# Rhodocoxin and a Minibinder: A Case Study in Molecular Recognition

The target is rhodocoxin, from Actinomycetes.

Target sequence: MPKITYIAVDATETVLDLPVGTSLMRGALTNDVDGIVGQCGGFAQCATCHVYVDPEDLDRLAPMEEEEDGMLDFTVCARADNSRLGCQVKVTDALDGLVVRLPESQA

Starting binder, the first reference: GRKHILTRIRNEDGSVNAILEADGRTYTVPIEANRGSSAHKRSMRRQIKAMREIKKHASREIAILFMLGIADAMANKRSATKEVIQ

Modelled complex:
């Protein structure tokens, strides 16, 4: 299983082995990682699953859809060039070792 | 402060609309339950358009409250709910 690292604001690292096809949001929620919410259930209509992808890993992700791009303007914490909605990033074997940082708050 | 009213309305066919009334303007976003459908994509685009207008004519904070109200309506397809926001 691909390993995904979540880094909290306090620098706590959580490394999870996640099944291919699981979203970053779902992986965090099922493993009780704090700092990600997904209030809309992964419909990309709430921006409460905001993550910052490690800049060295950013090019490993598929391009975001136009609708995700529009929703990222309404995250509680500032949007950055490496921002994604965690419900829209699905784990693949090519993403083994992916690192994401969780924002200070989601809502 | 100004009063802003968020309402969720269940239609007879089971569909839900999220409605925000703020500063003399009304914003309506249909809530679609079928993730990934063309109707869901239209709902997302309608929401983004509405939130941009709310940001322009009221505030980013009110737009985020509308977004969170939509997310709540998606989690709970219940009767209409009215909430006063200042």
């Amino acid at each position: 299983m691909p390993k995904i690292t979540y880094i909290a604001v306090d620098a706590t690292e959580t490394v999870l082995d996640l099944p291919v096809g699981t979203s970053l949001m779902r992986g965090a929620l099922t493993n009780d990682v704090d700092g990600i919410v997904g209030q809309c259930g992964g419909f990309a209509q709430c921006a409460t699953c905001h993550v910052y992808v490690d800049p060295e890993d950013l090019d490993r992700l598929a391009p975001m859809e136009e609708e995700e791009d529009g929703m990222l303007d309404f995250t509680v914490c500032a949007r950055a060039d490496n921002s994604r909605l965690g419900c829209q990033v699905k784990v693949t074997d090519a993403l083994d070792g992916l690192v994401v940082r969780l924002p200070e708050s989601q809502a | 402060g100004r009063k802003h009213i968020l309402t969720r309305i269940r239609n007879e066919d089971g569909s839900v609309n999220a409605i925000l009334e703020a500063d003399g303007r009304t914003y309506t976003v249909p809530i679609e339950a079928n993730r990934g459908s063309s109707a869901h994509k239209r709902s997302m685009r309608r929401q983004i358009k509405a939130m941009r207008e709310i940001k322009k004519h009221a505030s980013r904070e009110i737009a985020i409250l509308f977004m969170l109200g939509i997310a709540d309506a998606m989690a709970n397809k219940r009767s209409a709910t009215k909430e006063v926001i200042q």

Every structure and outcome below is computed rather than measured, so real binding may turn out differently.

## 1. M67N

The mutation replaces Met67, in the binder's second interface helix, with asparagine. In the reference, the methionine lies against Cys46, Ala47 and Met71 of the target, a largely nonpolar contact.

By the score, the mutant is level with the reference, which stays in place. Asn67 keeps its touch on Cys46 and adds a hydrogen bond to that residue's backbone, but it no longer reaches Ala47 or Met71. A likely reading is that the new polar contact makes up for the lost nonpolar ones. Small shifts appear elsewhere too, including the loss of the hydrogen bond from the binder's Arg35 to the backbone of the target's Gly41.

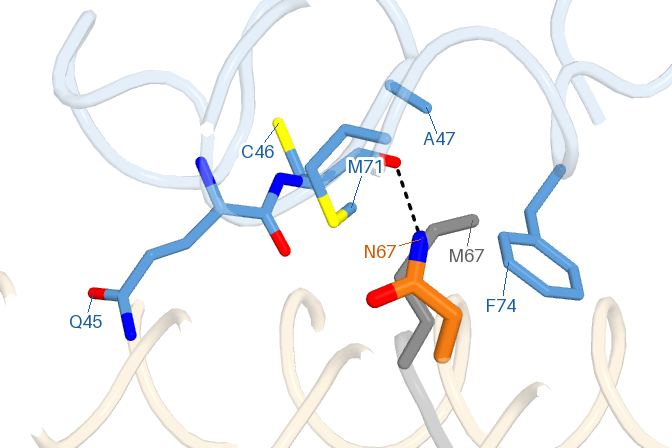
Close-up of M67N, with the old side chain in gray, the new one in orange and target residues Gln45, Cys46, Ala47, Met71 and Phe74 in blue. Dashes in these pictures mark polar contacts in a single prediction; a bond that most other predictions lack is treated as absent in the text.

## 2. R35M

Arg35 sits in the loop leading into the binder's first interface helix. Its side chain hydrogen-bonds to the backbone of the target's Gly41 and rests against the aromatic ring of Phe43. The mutation puts methionine there, which is uncharged and cannot make that hydrogen bond.

The mutant is neither superior nor inferior by the score, and the reference is unchanged. Met35 still lies against Phe43 and now also meets Gly42. Nonpolar contact with the phenylalanine probably offsets the missing hydrogen bond.

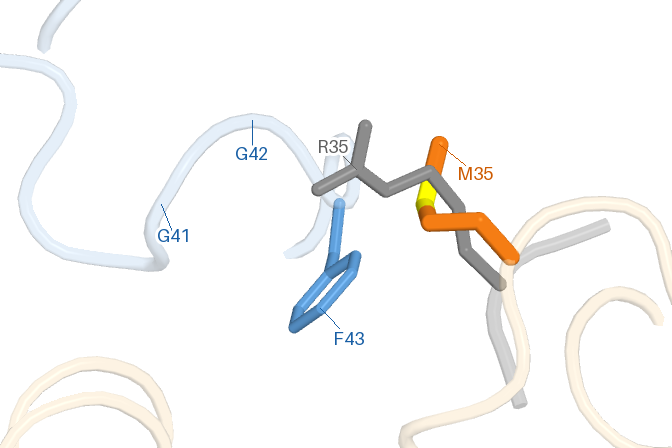
Close-up of R35M beside target residues Gly41, Gly42 and Phe43.

## 3. R60Q

Near the start of the second interface helix, Arg60 hydrogen-bonds to the backbone of the target's Asp73 and Thr75 and lies along Phe74. Glutamine is shorter and carries no charge, but it can still form hydrogen bonds.

Again the score puts mutant and reference level, and the mutation is not carried forward. Gln60 keeps the hydrogen bond to the backbone of Asp73 and gives up the contacts with Thr75 and Phe74. The hydrogen bond that survives may be enough to hold this position's contribution, with the positive charge adding little.

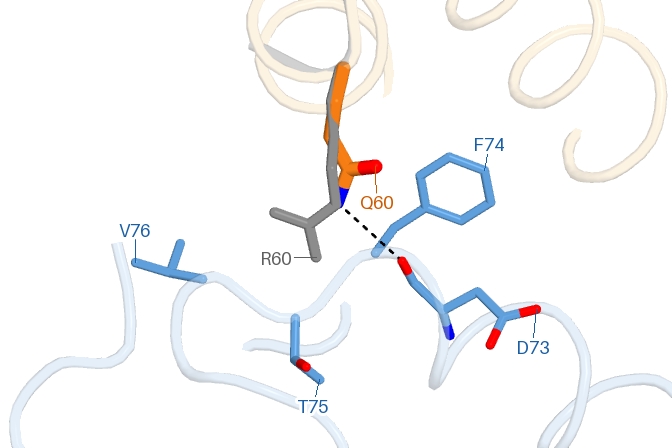
Close-up of R60Q beside target residues Asp73, Phe74, Thr75 and Val76.

## 4. R35Y

This mutant returns to loop position 35, where the reference still has the arginine that bonds to the backbone of Gly41 and rests on Phe43 of the target. Here the replacement is tyrosine, which is aromatic and has a hydroxyl group.

The result is level by the score, so Arg35 remains in the reference. Tyr35 keeps the contact with Phe43, loses the hydrogen bond to Gly41 and gains one to the target's Gln88. As with methionine, a side chain that stays against Phe43 seems able to replace arginine here.

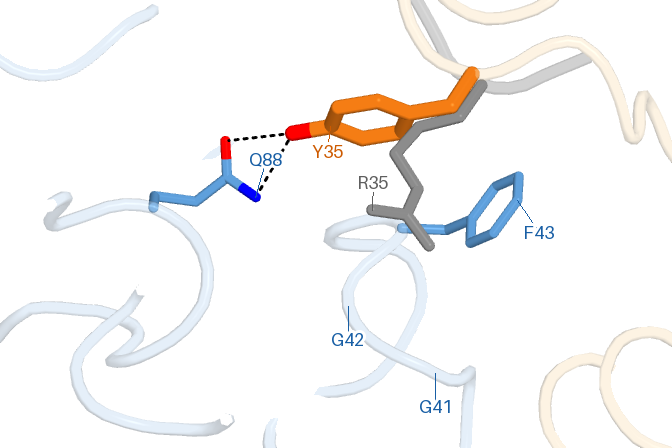
Close-up of R35Y beside target residues Gly41, Gly42, Phe43 and Gln88.

## 5. M51W, M67Y, M74N

Three methionines change at once. Met51, in the first interface helix, touches the target's Phe74. Met67, in the second, covers Cys46, Ala47 and Met71. Met74, further along that second helix, meets Cys40, Phe43 and Gln45. They become tryptophan, tyrosine and asparagine.

This mutant is far inferior by the score, and the reference stands. The model no longer places the binder reliably on the target, so there are no new contacts to interpret. Two bulky aromatic rings may be hard to fit where flexible methionines sat, but the trial does not show which of the three mutations does the damage.

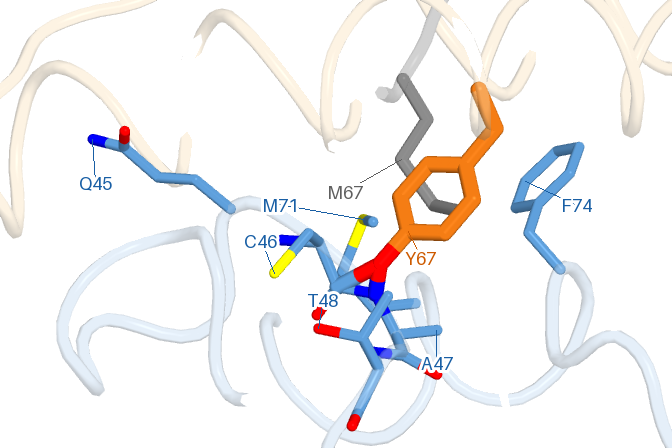
Close-up of M67Y beside target residues Gln45, Cys46, Ala47, Thr48, Met71 and Phe74.

## 6. S43Y

Ser43 lies early in the first interface helix, where its small side chain hydrogen-bonds to the target's Gln45. Tyrosine keeps a hydroxyl group but places it at the end of a large ring.

By the score the mutant comes out level, and the reference does not change. Tyr43 makes no lasting contact with the target. Nearby, the binder's Lys41 gains a salt bridge with Glu65 and a contact with Glu67, while Arg35 loses its hydrogen bond to Gly41 and Met44 lets go of Gln45. The new charge pairing may balance what is lost.

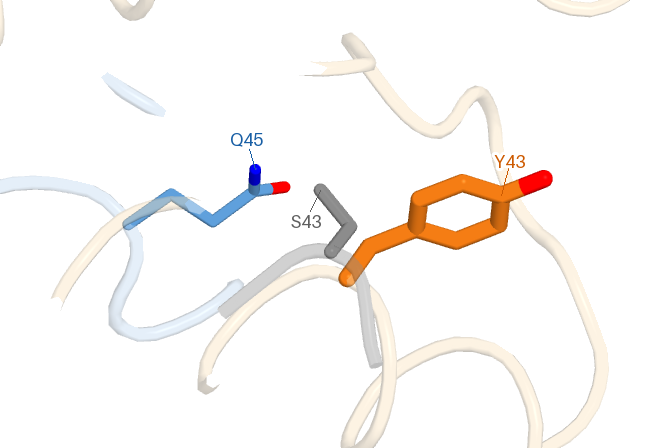
Close-up of S43Y beside target residue Gln45.

## 7. E32L

Glu32 is in the loop ahead of the first interface helix and only grazes the target's Phe43. The mutation swaps its negative charge for the nonpolar side chain of leucine.

Mutant and reference are level by the score, and Glu32 stays. Leu32 has no stable contact with the target. Lys41 of the binder gains a salt bridge with Glu65, whereas the hydrogen bonds from Arg35 to Gly41 and from Ser43 to Gln45 disappear. A residue that contributes so little contact probably has little to lose.

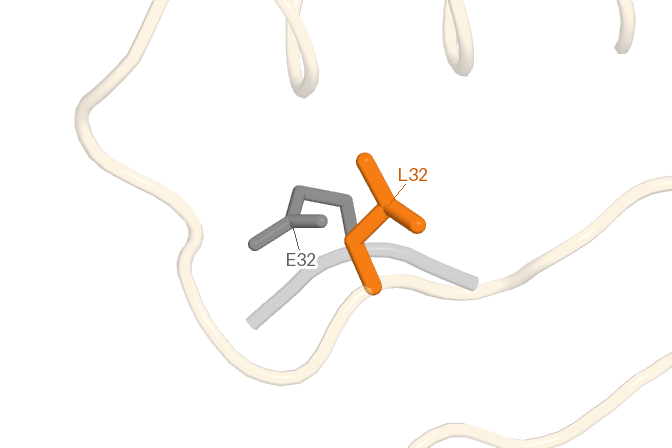
Close-up of E32L, where no target residue is close enough to be drawn.

## 8. A33S, R35S, A71V

Two mutations fall in the loop and one in the second interface helix. Ala33 just brushes the target's Phe43, Arg35 bonds to the backbone of Gly41 and rests on Phe43, and Ala71 lies against Gln39 and Cys40. The first two become serine and the third valine.

The mutant is inferior by the score, so none of the three is kept. Ser33 still brushes Phe43, Ser35 retains only its contact with Phe43, and Val71 extends its reach to Cys46. The hydrogen bond from Ser43 to Gln45 is also gone. These contacts do not explain the result, since other mutants lose the same hydrogen bonds and remain level, and the three mutations cannot be separated.

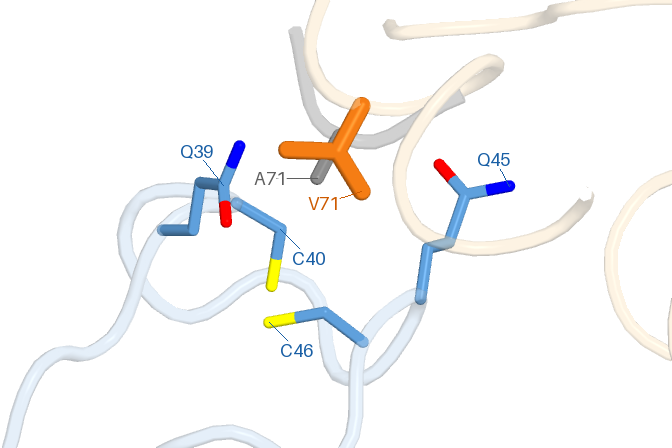
Close-up of A71V beside target residues Gln39, Cys40, Gln45 and Cys46.

## 9. M67R

Position 67 is tried again, this time with arginine in place of the methionine that covers Cys46, Ala47 and Met71 of the target. The new side chain is long and positively charged.

It proves level by the score, and the reference keeps Met67. Arg67 holds all three original contacts, adds Phe74, and hydrogen-bonds to the backbone of Cys46 and Phe74. Elsewhere, Arg35 loses its bond to Gly41, Ala71 its contact with Cys40, and Met74 its contact with Phe43. Those losses may cancel the local gains.

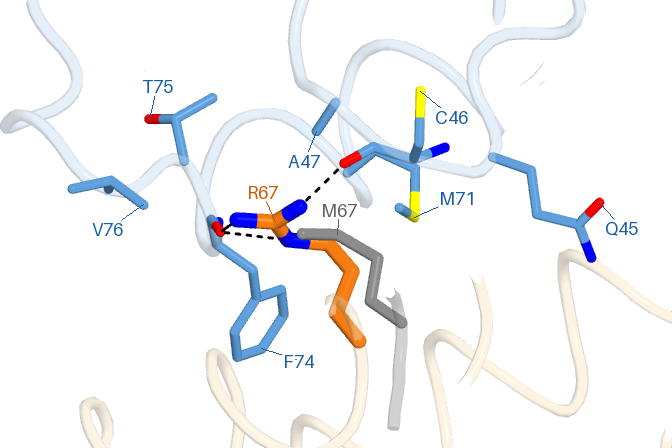
Close-up of M67R beside target residues Gln45, Cys46, Ala47, Met71, Phe74, Thr75 and Val76.

## 10. Q47H

Gln47, in the middle of the first interface helix, hydrogen-bonds to both the backbone and the side chain of the target's Gln45. Histidine is also polar, but its ring has a different shape and reach.

This mutant is inferior by the score and is set aside. His47 merely skims Gln45, and both hydrogen bonds are lost. The binder's His40 also loses its hydrogen bond to Gln45, and Arg52 its contact with Phe74. The likeliest cause is the loss of polar pairing with Gln45.

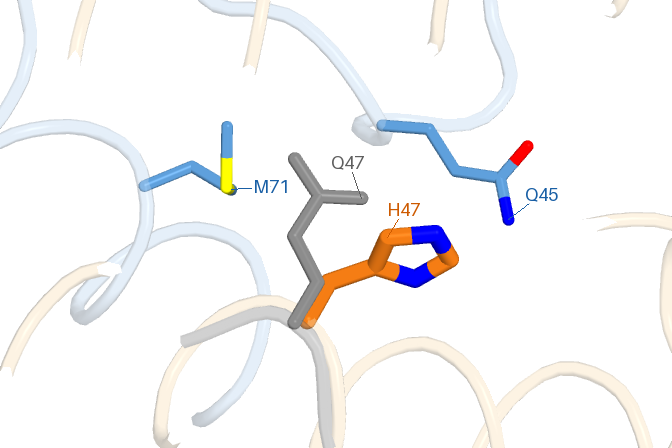
Close-up of Q47H beside target residues Gln45 and Met71.

## 11. M44L

Met44, in the first interface helix, lies against Ala44, Gln45 and Glu67 of the target. Leucine is similarly nonpolar, but branched and more compact.

The mutant is superior by the score, and M44L is carried forward into a new reference. Leu44 keeps all three contacts and adds Met71. Lys41 now forms a salt bridge with Glu65 and touches Glu67, although Arg35 loses its bond to Gly41 and His40 its contacts with Phe43. The extra nonpolar contact with Met71 may help. The salt bridge alone is a weaker explanation, because it also appears in mutants that are only level.

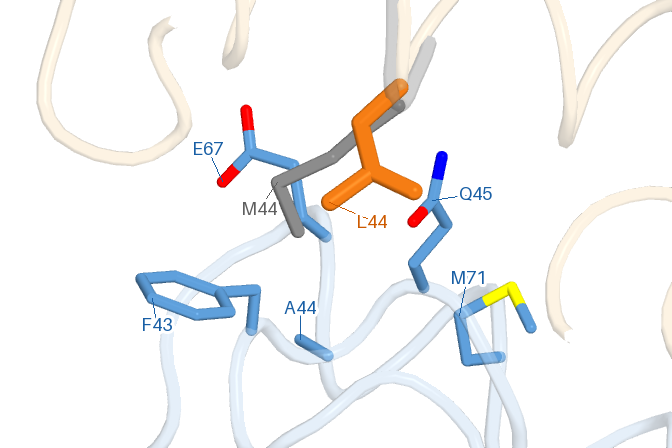
Close-up of M44L beside target residues Phe43, Ala44, Gln45, Glu67 and Met71.

## 12. K41D, M51P, R60Y

In the new reference, Lys41 pairs with the target's Glu65 and touches Glu67, Met51 lies against Met71 and Phe74, and Arg60 bonds to the backbone of Asp73 and Thr75 while resting on Phe74. The mutations bring in aspartate, proline and tyrosine.

The outcome is far inferior by the score, and the reference is kept. The binder has no dependable placement on the target, so its contacts cannot be read. Asp41 would set a negative charge near two glutamates, a plausible source of repulsion, but the trial does not isolate it from the other two mutations.

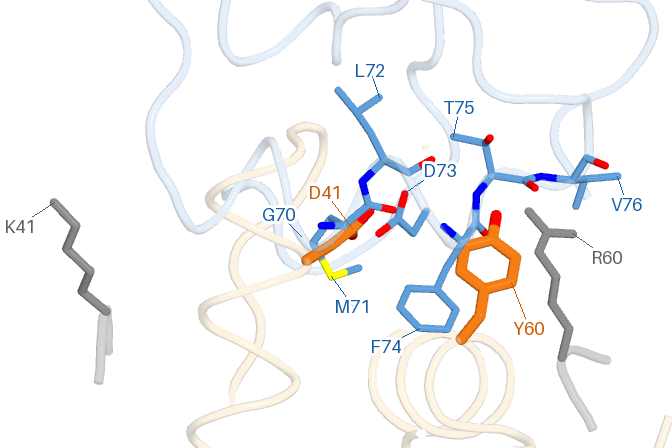
Close-up of R60Y and K41D, laid onto the earlier design's pose, beside target residues Gly70, Met71, Leu72, Asp73, Phe74, Thr75 and Val76.

## 13. R35E

In the current reference, Arg35 hydrogen-bonds to the backbone of the target's Cys40 and rests on Phe43. Glutamate reverses its charge.

By the score, the mutant is inferior, and Arg35 stays. Glu35 still touches Phe43 but loses the hydrogen bond, even as His40, Gln47 and Met74 gain contacts with the target nearby. Losing the bond is unlikely to be the whole story, since methionine and tyrosine also lack it and are level. The negative charge is the more probable problem, as the target is rich in acidic residues.

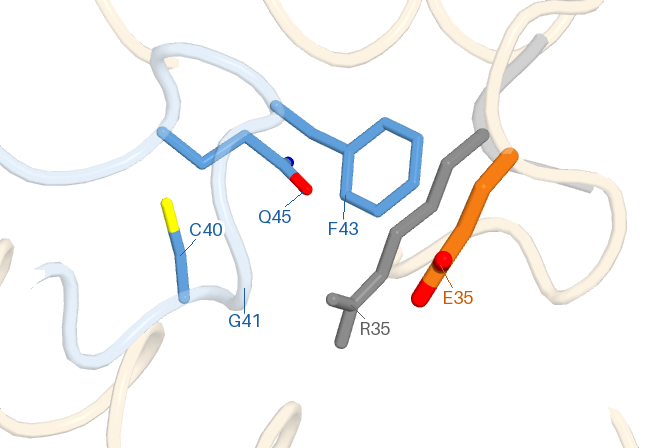
Close-up of R35E beside target residues Cys40, Gly41, Phe43 and Gln45.

## 14. T28P, P30H, L68F

Thr28 and Pro30 lie in a strand of the binder and have no steady contact with the target. Leu68, in the second interface helix, hydrogen-bonds through its backbone to the target's Gln39. They change to proline, histidine and phenylalanine.

The combination is superior by the score, and all three mutations enter the reference. Pro28 and His30 remain out of contact. Phe68 now lies against Thr48, Val76 and Ala107, while the backbone bond to Gln39 is no longer seen. The larger nonpolar surface of phenylalanine is a reasonable explanation, but the strand mutations may also contribute.

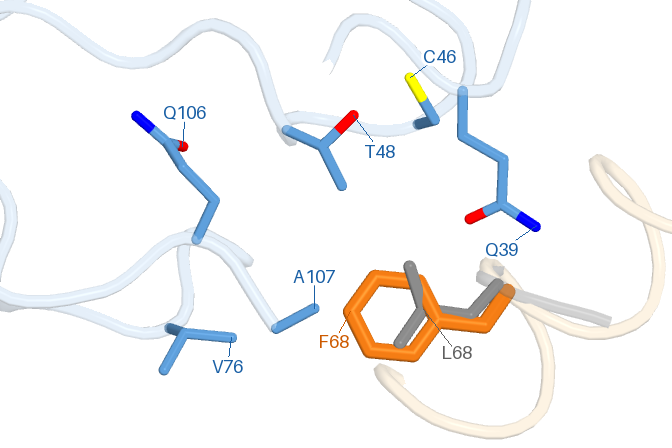
Close-up of L68F beside target residues Gln39, Cys46, Thr48, Val76, Gln106 and Ala107.

## 15. E12K

Glu12 sits in a binder loop with no steady contact with the target. Lysine reverses its charge.

The two designs are level by the score, and the reference keeps Glu12. Lys12 makes no stable contact either, which fits a position that plays little part in recognition.

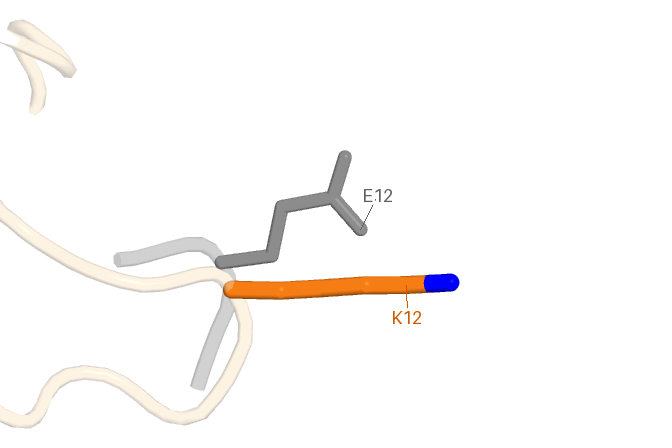
Close-up of E12K, where no target residue is close enough to be drawn.

## 16. R8F

Arg8 belongs to the binder's first strand and does not steadily touch the target. The mutation replaces its charged side chain with an aromatic, nonpolar one.

This mutant is superior by the score, and R8F is carried forward. Phe8 makes no contact with the target. The one gain at the interface is a hydrogen bond from the binder's Gln47 to the side chain of Gln45, which is too little to explain the result with confidence.

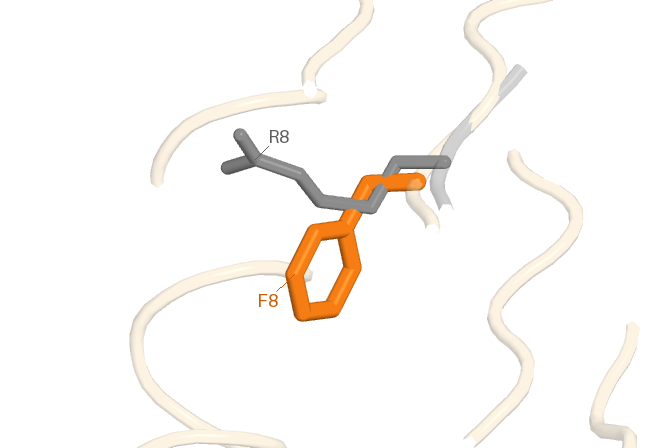
Close-up of R8F, where no target residue is close enough to be drawn.

## The final design

The last mutant is the best overall and is far superior to the starting design by the score. It carries R8F, T28P, P30H, M44L and L68F.

Final binder: GRKHILTFIRNEDGSVNAILEADGRTYPVHIEANRGSSAHKRSLRRQIKAMREIKKHASREIAILFMFGIADAMANKRSATKEVIQ

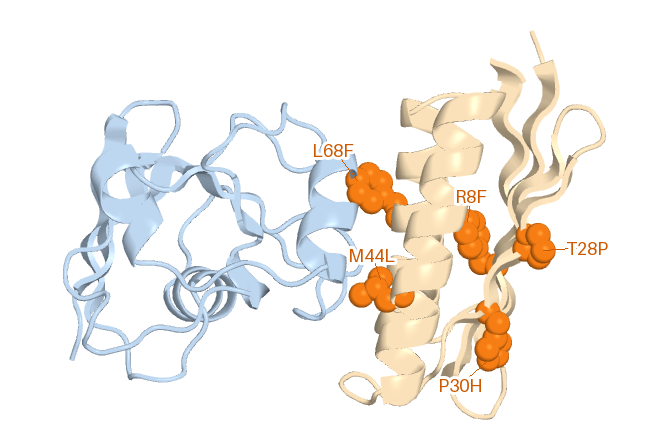
The whole final complex, with the target in pale blue, the binder in pale orange and the side chains that differ from the start as orange spheres.

## What this target wants from a binder

The predictions favor two helices that combine nonpolar contact with well-placed polar groups. In the first, position 44 favors leucine, against Ala44, Gln45 and Glu67 of the target. Position 47 favors glutamine, which pairs with Gln45; histidine loses that pairing. Lys41 and Arg45 form salt bridges with Glu65 and Glu67, so positive charge looks suitable there, though neither residue is tested alone.

In the second helix, position 60 needs a side chain that can hydrogen-bond to the backbone of Asp73, and arginine and glutamine serve equally. Position 67 accepts methionine, asparagine or arginine. Phenylalanine at 68 looks promising beside Thr48 and Ala107, with the caution that it arrived alongside two other mutations.

In the loop, position 35 tolerates arginine, methionine or tyrosine against Phe43, but glutamate is best avoided. Tryptophan or proline at 51 and aspartate at 41 appear only in combinations that fail badly, so they are suspects rather than proven faults. Finally, R8F is a reminder that a residue away from the interface can still matter to the prediction, even when the contacts do not show why.